# Side-chain chemistry of a minibinder against a halobacterial output domain

This site asks a binder to cover a nonpolar patch while accommodating the charges around it. The target, a halobacterial output domain-containing protein from Halobacteria, presents a loop rich in alanine and proline beside strands bearing valine and leucine. Arginines line one side of this patch, and a helix with both acidic and basic residues lines the other.

Target sequence: MSETTTRVEKRLRSEHREVLDGLVACADAVVAEWASENGDWDEGDDESNEGDDESNEGDDESNEGDDESAAAWTTDRDSVVPALEHALDASGLLLHLPNVLADLVSVTGHPMPAPPVAAPPYVVVTSEGVLLRASLDGARLVVSLRVFAVEPDAETRYVRRDGVAVGVELR

Starting minibinder, 79 residues: KFHVELQRAFLSGNANELVERIKKGEIDVEKYSVETMSKKAKKKVEKMLKEELKDDLGDLFNPDKTVRQMLRVAKKMAQ

The predicted pose of the binder on its target:
């Protein structure tokens, strides 16, 4: 990565940690909705609940703990993007993201030609998370904040990552 | 026509001017959705968004979701 993109990522992590923590909370809220609405996707896969899966009975740690091999996931793309956008909006994080983008742009030394708003092309909510974009004079800052992974197995799955994977590019 | 104007405003950084027209009642934004967009407007909007966003989003690019996000924000800013 360039020196500038490294400085942008450091700025994000040092001055805007609450954004990353808030995005984690939003992603966790989205996952909670998968379990309550579907009732039968992966973690619970269902009829096994009746079987010996009463793991609630065997496992003191598992009252809190999951099976480590089970990551939360869904195959329903419409349960990812709309849910994440709603959680970002309800938490107030979505409205704050333009200010974050403007601060990150200041690190690049480029002027920002117009005030950003919490919508494309500046803020894009995707099935992986959030993309922040600013078209600058002769360059484009792209910051990806990923909380889900897209896994293209036999059926595309949207899997909760641990934390937030940050990417920064200056194009 | 409104959908093309919406995309142009957001992509050019002039969203605030469009929002002021909505606040003044010059545009009834509640009448517009992705589902009411004409085929001609949809093709033009998708081309504009692809030129702006596809390189950064790759397989995550979704023009209908992008339009929905812009409409939602325009409605909220006008409140």
């Amino acid at each position: 990565m360039s020196e500038t993109t490294t400085r942008v990522e450091k700025r994000l992590r040092s001055e805007h940690r609450e954004v990353l923590d808030g995005l984690v909370a939003c992603a966790d809220a989205v996952v909670a909705e998968w379990a309550s609405e579907n009732g039968d996707w992966d973690e619970g896969d269902d009829e096994s609940n009746e079987g010996d899966d009463e793991s609630n009975e065997g496992d003191d740690e598992s009252n809190e703990g999951d099976d480590e091999s089970a990551a939360a996931w869904t195959t329903d793309r419409d349960s990812v993007v709309p849910a994440l956008e709603h959680a970002l909006d309800a938490s107030g994080l979505l409205l704050h993201l333009p200010n974050v983008l403007a601060d990150l742009v200041s690190v690049t030394g480029h002027p920002m030609p117009a005030p950003p708003v919490a919508a494309p092309p500046y803020v894009v909510v995707t099935s992986e998370g959030v993309l922040l974009r600013a078209s600058l004079d002769g360059a484009r800052l792209v910051v990806s904040l990923r909380v889900f992974a897209v896994e293209p197995d036999a059926e595309t799955r949207y899997v909760r990552r641990d934390g937030v994977a940050v990417g920064v590019e200056l194009r | 026509k409104f959908h093309v104007e919406l995309q142009r405003a957001f992509l050019s950084g002039n969203a605030n001017e469009l929002v002021e027209r909505i606040k003044k009642g010059e545009i009834d934004v509640e009448k517009y959705s992705v589902e009411t967009m004409s085929k001609k407007a949809k093709k033009k909007v998708e081309k504009m968004l692809k030129e702006e966003l596809k390189d950064d989003l790759g397989d995550l690019f979704n023009p209908d979701k992008t339009v929905r996000q812009m409409l939602r924000v325009a409605k909220k800013m006008a409140q």

All structures and binding outcomes here are computed, not measured. Each step tests a mutation on the baseline, meaning the best design up to that point.

## Step 1: Leu57→Phe

With Leu57→Phe, the binder's predicted hold on the target is far looser. Leu57, in the binder's third helix, rests against Val124 and Leu131 on the target's strands. The phenylalanine variant yields no reliable bound arrangement, so its contacts cannot be read. A rigid ring may fit poorly where the smaller, branched leucine sits. Leu57 stays.

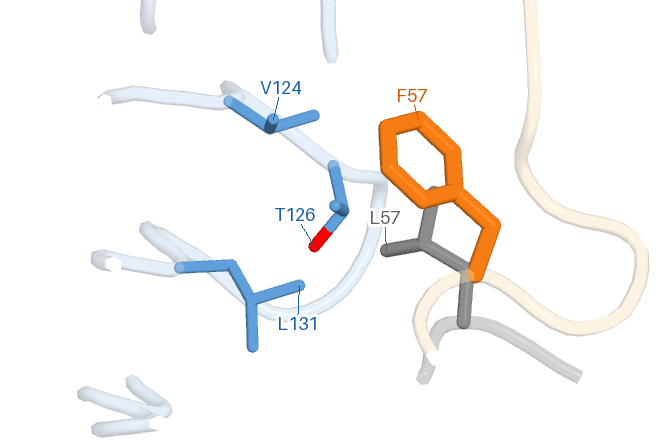
Leu57→Phe beside target Val124, Thr126 and Leu131, with the old side chain in gray, the new one in orange and target residues in blue. These views use one predicted model apiece and draw its polar contacts as dashes; the discussion ignores those that don't recur across predictions.

## Step 2: Lys65→Asp

When it comes to Lys65→Asp, predicted binding gets better. Lys65, in the binder's fourth helix, has no lasting contact with the target. Aspartate forms a salt bridge with target Arg77 and touches Val81, although it also lies near the like charge of target Glu85.

Its neighbors join in: binder Asn62 meets target Arg77, while binder Arg68 gains a salt bridge and binder Gln69 a hydrogen bond to target Glu85. Reversing the charge near an arginine probably helps this part of the binder settle, outweighing any repulsion between the acids. Asp65 enters the baseline.

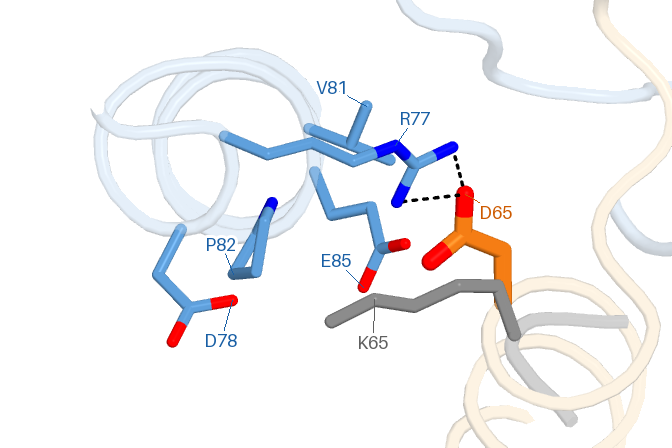
Lys65→Asp with target Arg77, Val81 and Glu85.

## Step 3: Asp56→Glu

Here Asp56→Glu lowers computed binding. Asp56, in the binder's third helix, lies against target Arg133 and Arg140 and forms salt bridges with them. Glutamate keeps these charge pairs but no longer sits snugly against Arg133, and binder Glu52 loses its own salt bridge to that arginine. In this baseline, the extra methylene may disturb an arrangement that the neighboring acids share. The mutation is dropped.

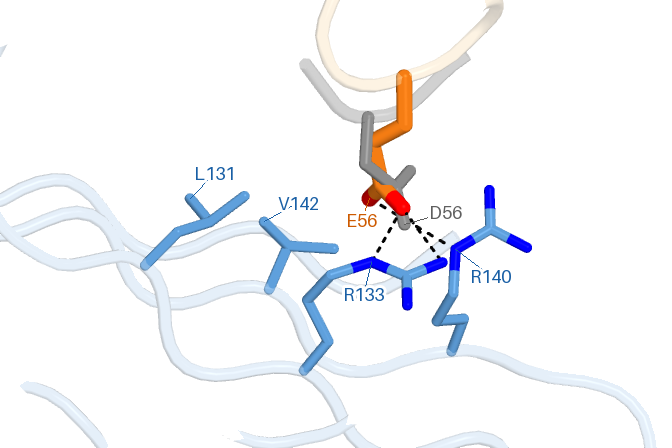
Asp56→Glu with target Leu131, Arg133, Arg140 and Val142.

## Step 4: Val73→Tyr

After Val73→Tyr, the binder is expected to bind much more tightly. Val73, in the binder's fourth helix, touches Ala118 and Ala119 in the target's loop. Tyrosine keeps those contacts and extends to Val117. Binder Lys76 also settles against target Asp89 and Leu95, while binder Phe10 gives up its contact with Val117.

Small alanine side chains leave a surface that a broad ring can plausibly lie across, though this step alone cannot separate the ring's contribution from the hydroxyl's. Tyr73 is carried forward with Asp65.

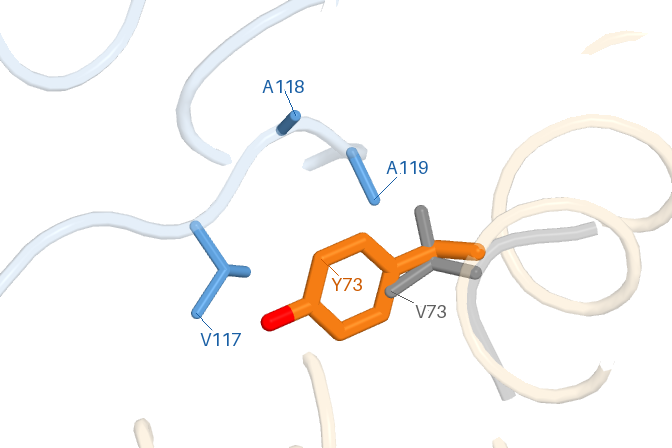
Val73→Tyr with target Val117, Ala118 and Ala119.

## Step 5: Thr66→Ile

Thr66→Ile leaves the modelled hold neither tighter nor looser. From the binder's fourth helix, either side chain leans on target Pro120. Elsewhere, binder Asp56 picks up target Val142 and binder Arg68 loses target Pro82. Threonine and isoleucine both branch at the beta carbon, which suggests that shape matters more than the hydroxyl at this contact. The baseline keeps Thr66.

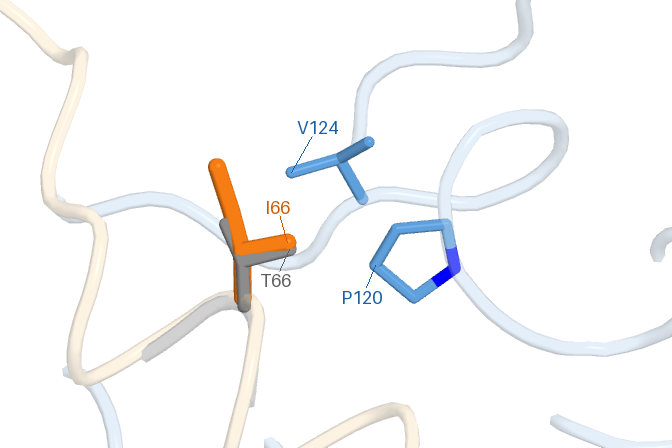
Thr66→Ile with target Pro120 and Val124.

## Step 6: Tyr73→Phe

For Tyr73→Phe, predicted binding gets much worse. Phenylalanine covers the same target residues as tyrosine, Val117, Ala118 and Ala119, so the contacts do not explain the drop. The only chemical difference is the hydroxyl, which appears to matter even though no hydrogen bond from it to the target is seen. Tyr73 remains.

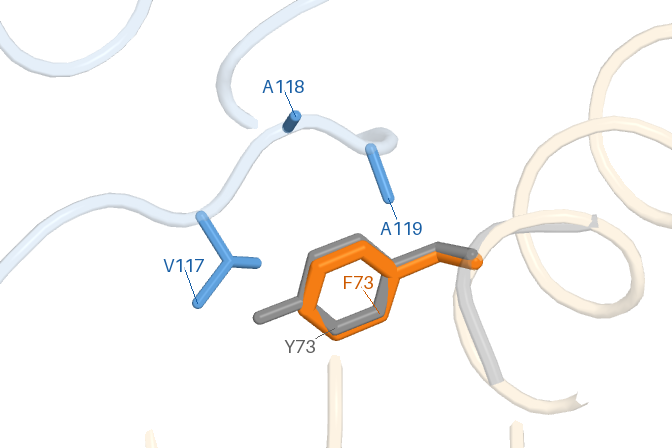
Tyr73→Phe beside target Val117, Ala118 and Ala119.

## Step 7: Glu52→Trp

Glu52→Trp lowers binding in the prediction. Glu52, in the binder's third helix, engages target Arg133 through a salt bridge and a backbone hydrogen bond. Tryptophan preserves the backbone bond and reaches target Pro121, but has no charge to offer the arginine. Binder Phe10 and Asp56 gain contact with target Val117 and Val142, respectively. The added nonpolar contact apparently fails to repay the lost charge pair, and Glu52 is retained.

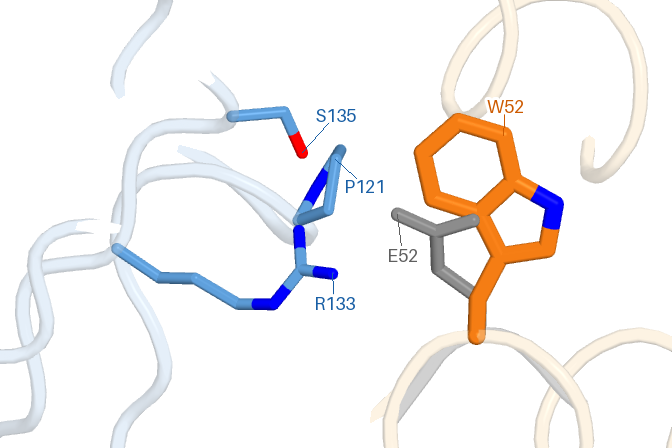
Glu52→Trp with target Pro121, Arg133 and Ser135.

## Step 8: Leu53→Phe

After Leu53→Phe, the binder is expected to bind about as before. Both residues, in the binder's third helix, sit against target Pro121 and Arg133. With the ring present, binder Asp56 loses its close fit to target Arg133 and Arg140, and binder Leu57 comes away from target Val124. The position seems to accept extra bulk by shifting its neighbors, with no net benefit. Leu53 stays.

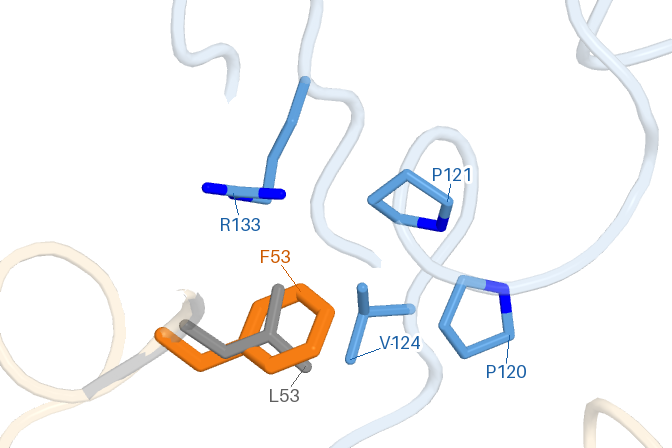
Leu53→Phe with target Pro120, Pro121, Val124 and Arg133.

## Step 9: Tyr73→Arg

The computed effect of Tyr73→Arg is a looser hold. Arginine still touches target Ala118 and Ala119 but misses Val117, which binder Phe10 takes up. Binder Arg68 loses its contact with target Pro82 and its salt bridge to Glu85, while binder Asp65 no longer sits close to that glutamate.

A flexible, charged chain probably covers the nonpolar loop less well than tyrosine. Yet the penalty is milder than with phenylalanine, so coverage cannot be the whole explanation, and a polar tip may also count. Tyr73 is kept.

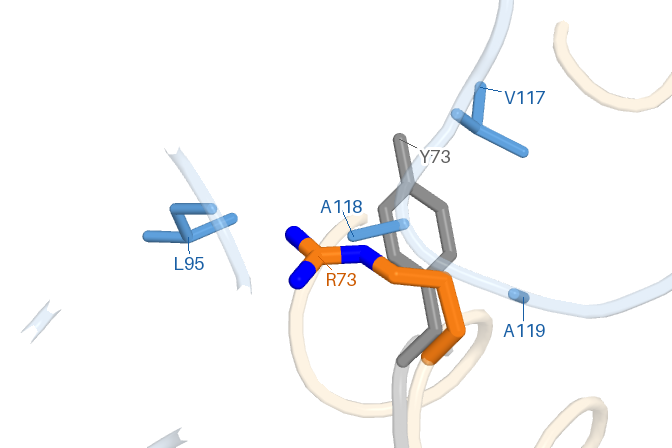
Tyr73→Arg with target Leu95, Val117, Ala118 and Ala119.

## Step 10: Lys1→Ser

With Lys1→Ser, modelled binding gets better. Neither residue, at the binder's N-terminus, makes a persistent contact with the target. The only new contact is far along the chain, between binder Glu52 and target Pro121. The effect is presumably indirect, and the contacts do not reveal its cause. Ser1 joins Asp65 and Tyr73 in the baseline.

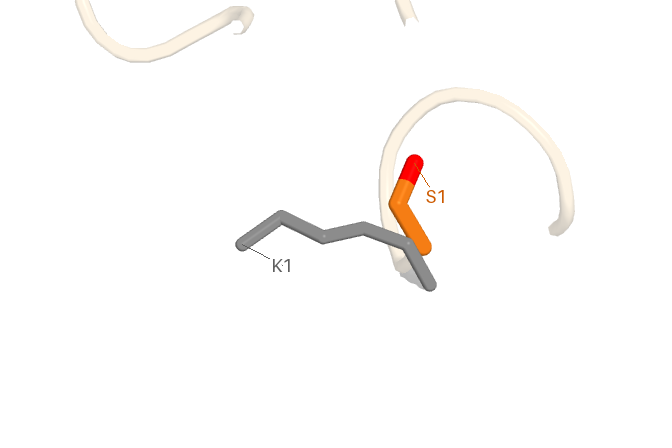
Lys1→Ser, with no target residue near enough to be drawn.

## Step 11: Leu60→Tyr

Here Leu60→Tyr keeps predicted binding steady. Leu60, in the loop between the binder's third and fourth helices, touches target Thr126 and Glu128. Tyrosine retains these, reaches target Val150 and hydrogen bonds to Glu128. The new bond may simply replace bonds that both groups would otherwise make with water, one reason why added contacts need not add affinity. The baseline is unchanged.

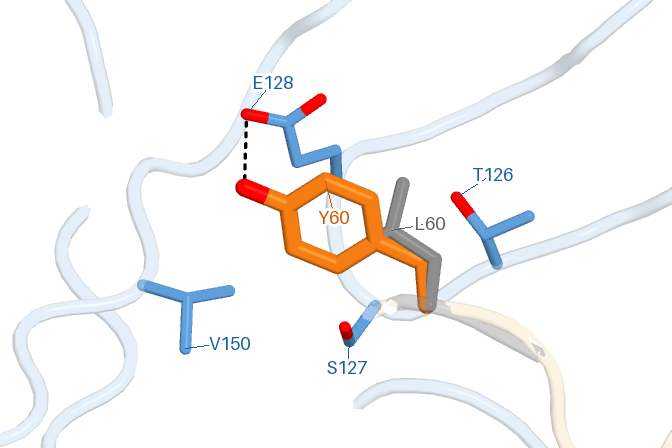
Leu60→Tyr with target Thr126, Ser127, Glu128 and Val150.

## Step 12: Gln69→Ile

After Gln69→Ile, the binder is predicted to bind far more loosely. Gln69, in the binder's fourth helix, nestles among target Glu85, Pro120 and Val125, and hydrogen bonds to Glu85 and the backbone of Val125. Isoleucine touches the same residues plus target Leu94, and binder Arg72 gains a salt bridge to Glu85, but the glutamine's hydrogen bonds are gone.

The likely cost is that polar groups on the target are now covered by a side chain that cannot pair with them. Gln69 stays.

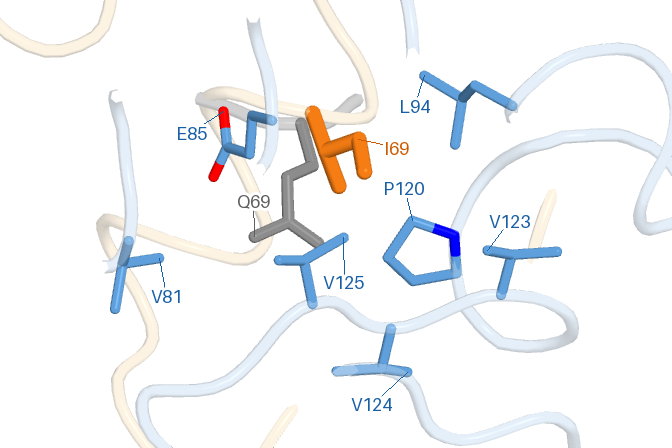
Gln69→Ile with target Glu85, Leu94, Pro120 and Val125.

## Step 13: Asp56→Trp

Asp56→Trp makes the computed hold neither tighter nor looser. In the current baseline, binder Asp56 forms salt bridges with target Arg133, Arg140 and Arg171. Tryptophan gives these up and spreads over target Val124, Leu131, Arg133 and Val142. Binder Glu52 loses its contact with target Pro121 and its backbone bond to Arg133, and binder Leu53 also parts from Arg133.

Covering nonpolar strand surface seems to offset these losses, so quite different chemistries can come out even here. Asp56 is retained.

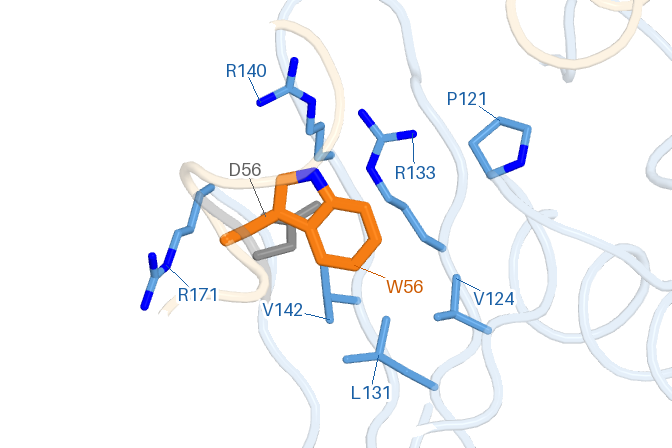
Asp56→Trp with target Val124, Leu131, Arg133, Arg140, Val142 and Arg171.

## Step 14: Asp56→Glu

When Asp56→Glu is made on the current baseline, predicted binding stays about where it was. Glutamate preserves the salt bridges to target Arg133, Arg140 and Arg171, though it fits less closely against Arg133. Binder Glu52 and Leu53 lose touch with target Pro121, and binder Asp55 loses its backbone hydrogen bond to Arg171.

Unlike in step 3, the salt bridge between binder Glu52 and target Arg133 survives, which may explain the milder result. The mutation is not carried forward.

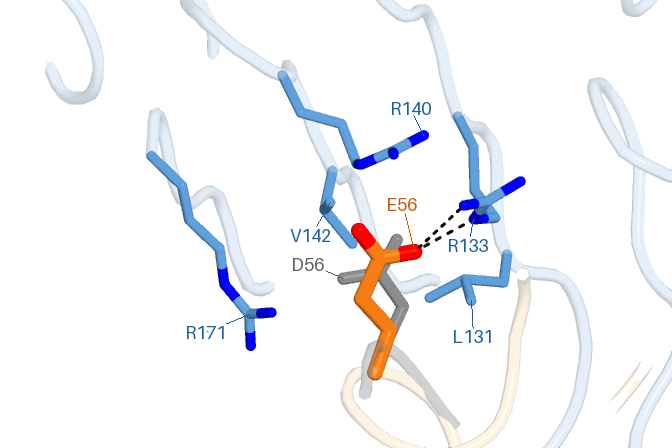
Asp56→Glu with target Arg133, Arg140 and Arg171.

## Step 15: Glu52→Asp

Glu52→Asp keeps modelled binding steady. The shorter acid no longer reaches target Pro121, but retains both the salt bridge and the backbone hydrogen bond to target Arg133. Taken with the tryptophan variant, this suggests that negative charge matters more at binder position 52 than length or contact with the proline. Glu52 stays.

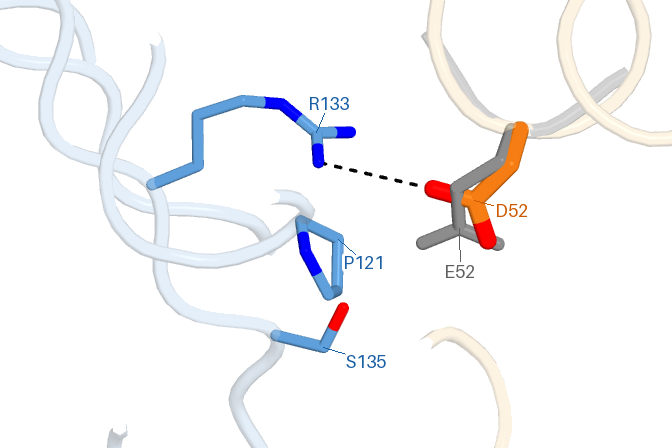
Glu52→Asp with target Pro121, Arg133 and Ser135.

## Lys1→Ser/Lys65→Asp/Val73→Tyr

The best design of the series carries Lys1→Ser/Lys65→Asp/Val73→Tyr. It is predicted to bind far better than the starting design, and its interface is modelled with confidence.

Final sequence: SFHVELQRAFLSGNANELVERIKKGEIDVEKYSVETMSKKAKKKVEKMLKEELKDDLGDLFNPDDTVRQMLRYAKKMAQ

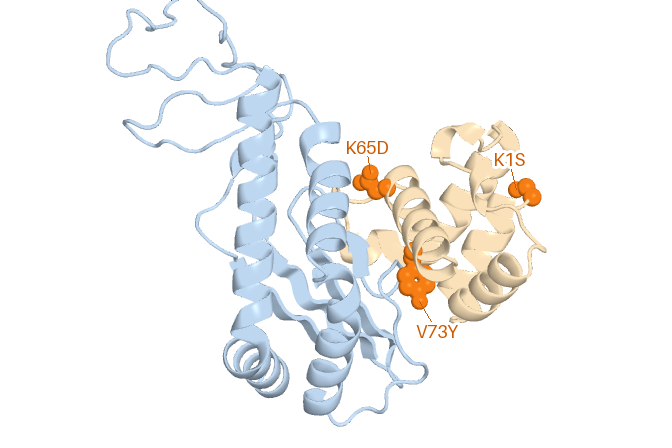
The whole final complex, with the target in pale blue, the binder in pale orange and the side chains from Lys1→Ser/Lys65→Asp/Val73→Tyr as orange spheres.

## What this target wants from a binder

On the binder's fourth helix, the predictions favor tyrosine at position 73, lying across target Val117 to Ala119, and glutamine at 69, hydrogen bonded to target Glu85 and the Val125 backbone. They prefer aspartate to lysine at 65, opposite target Arg77. Binder Arg68, Arg72 and Lys76 complement target Glu85 and Asp89, although no step tests them directly.

On the third helix, they favor leucine at 57 against target Val124 and Leu131, and an acid of either length at 52 facing target Arg133. Binder position 56 can pair with the arginines as aspartate or cover the strands as tryptophan, while glutamate is at best equal. Phenylalanine at 53, tyrosine at 60 and isoleucine at 66 are tolerated without gain. Away from the interface, serine is preferred to lysine at position 1, for reasons that remain unclear.

The changes to avoid, according to the predictions, are putting phenylalanine at 57, trading the amide at 69 or the acid at 52 for a hydrophobic side chain, and replacing the tyrosine at 73, even with something as similar as phenylalanine.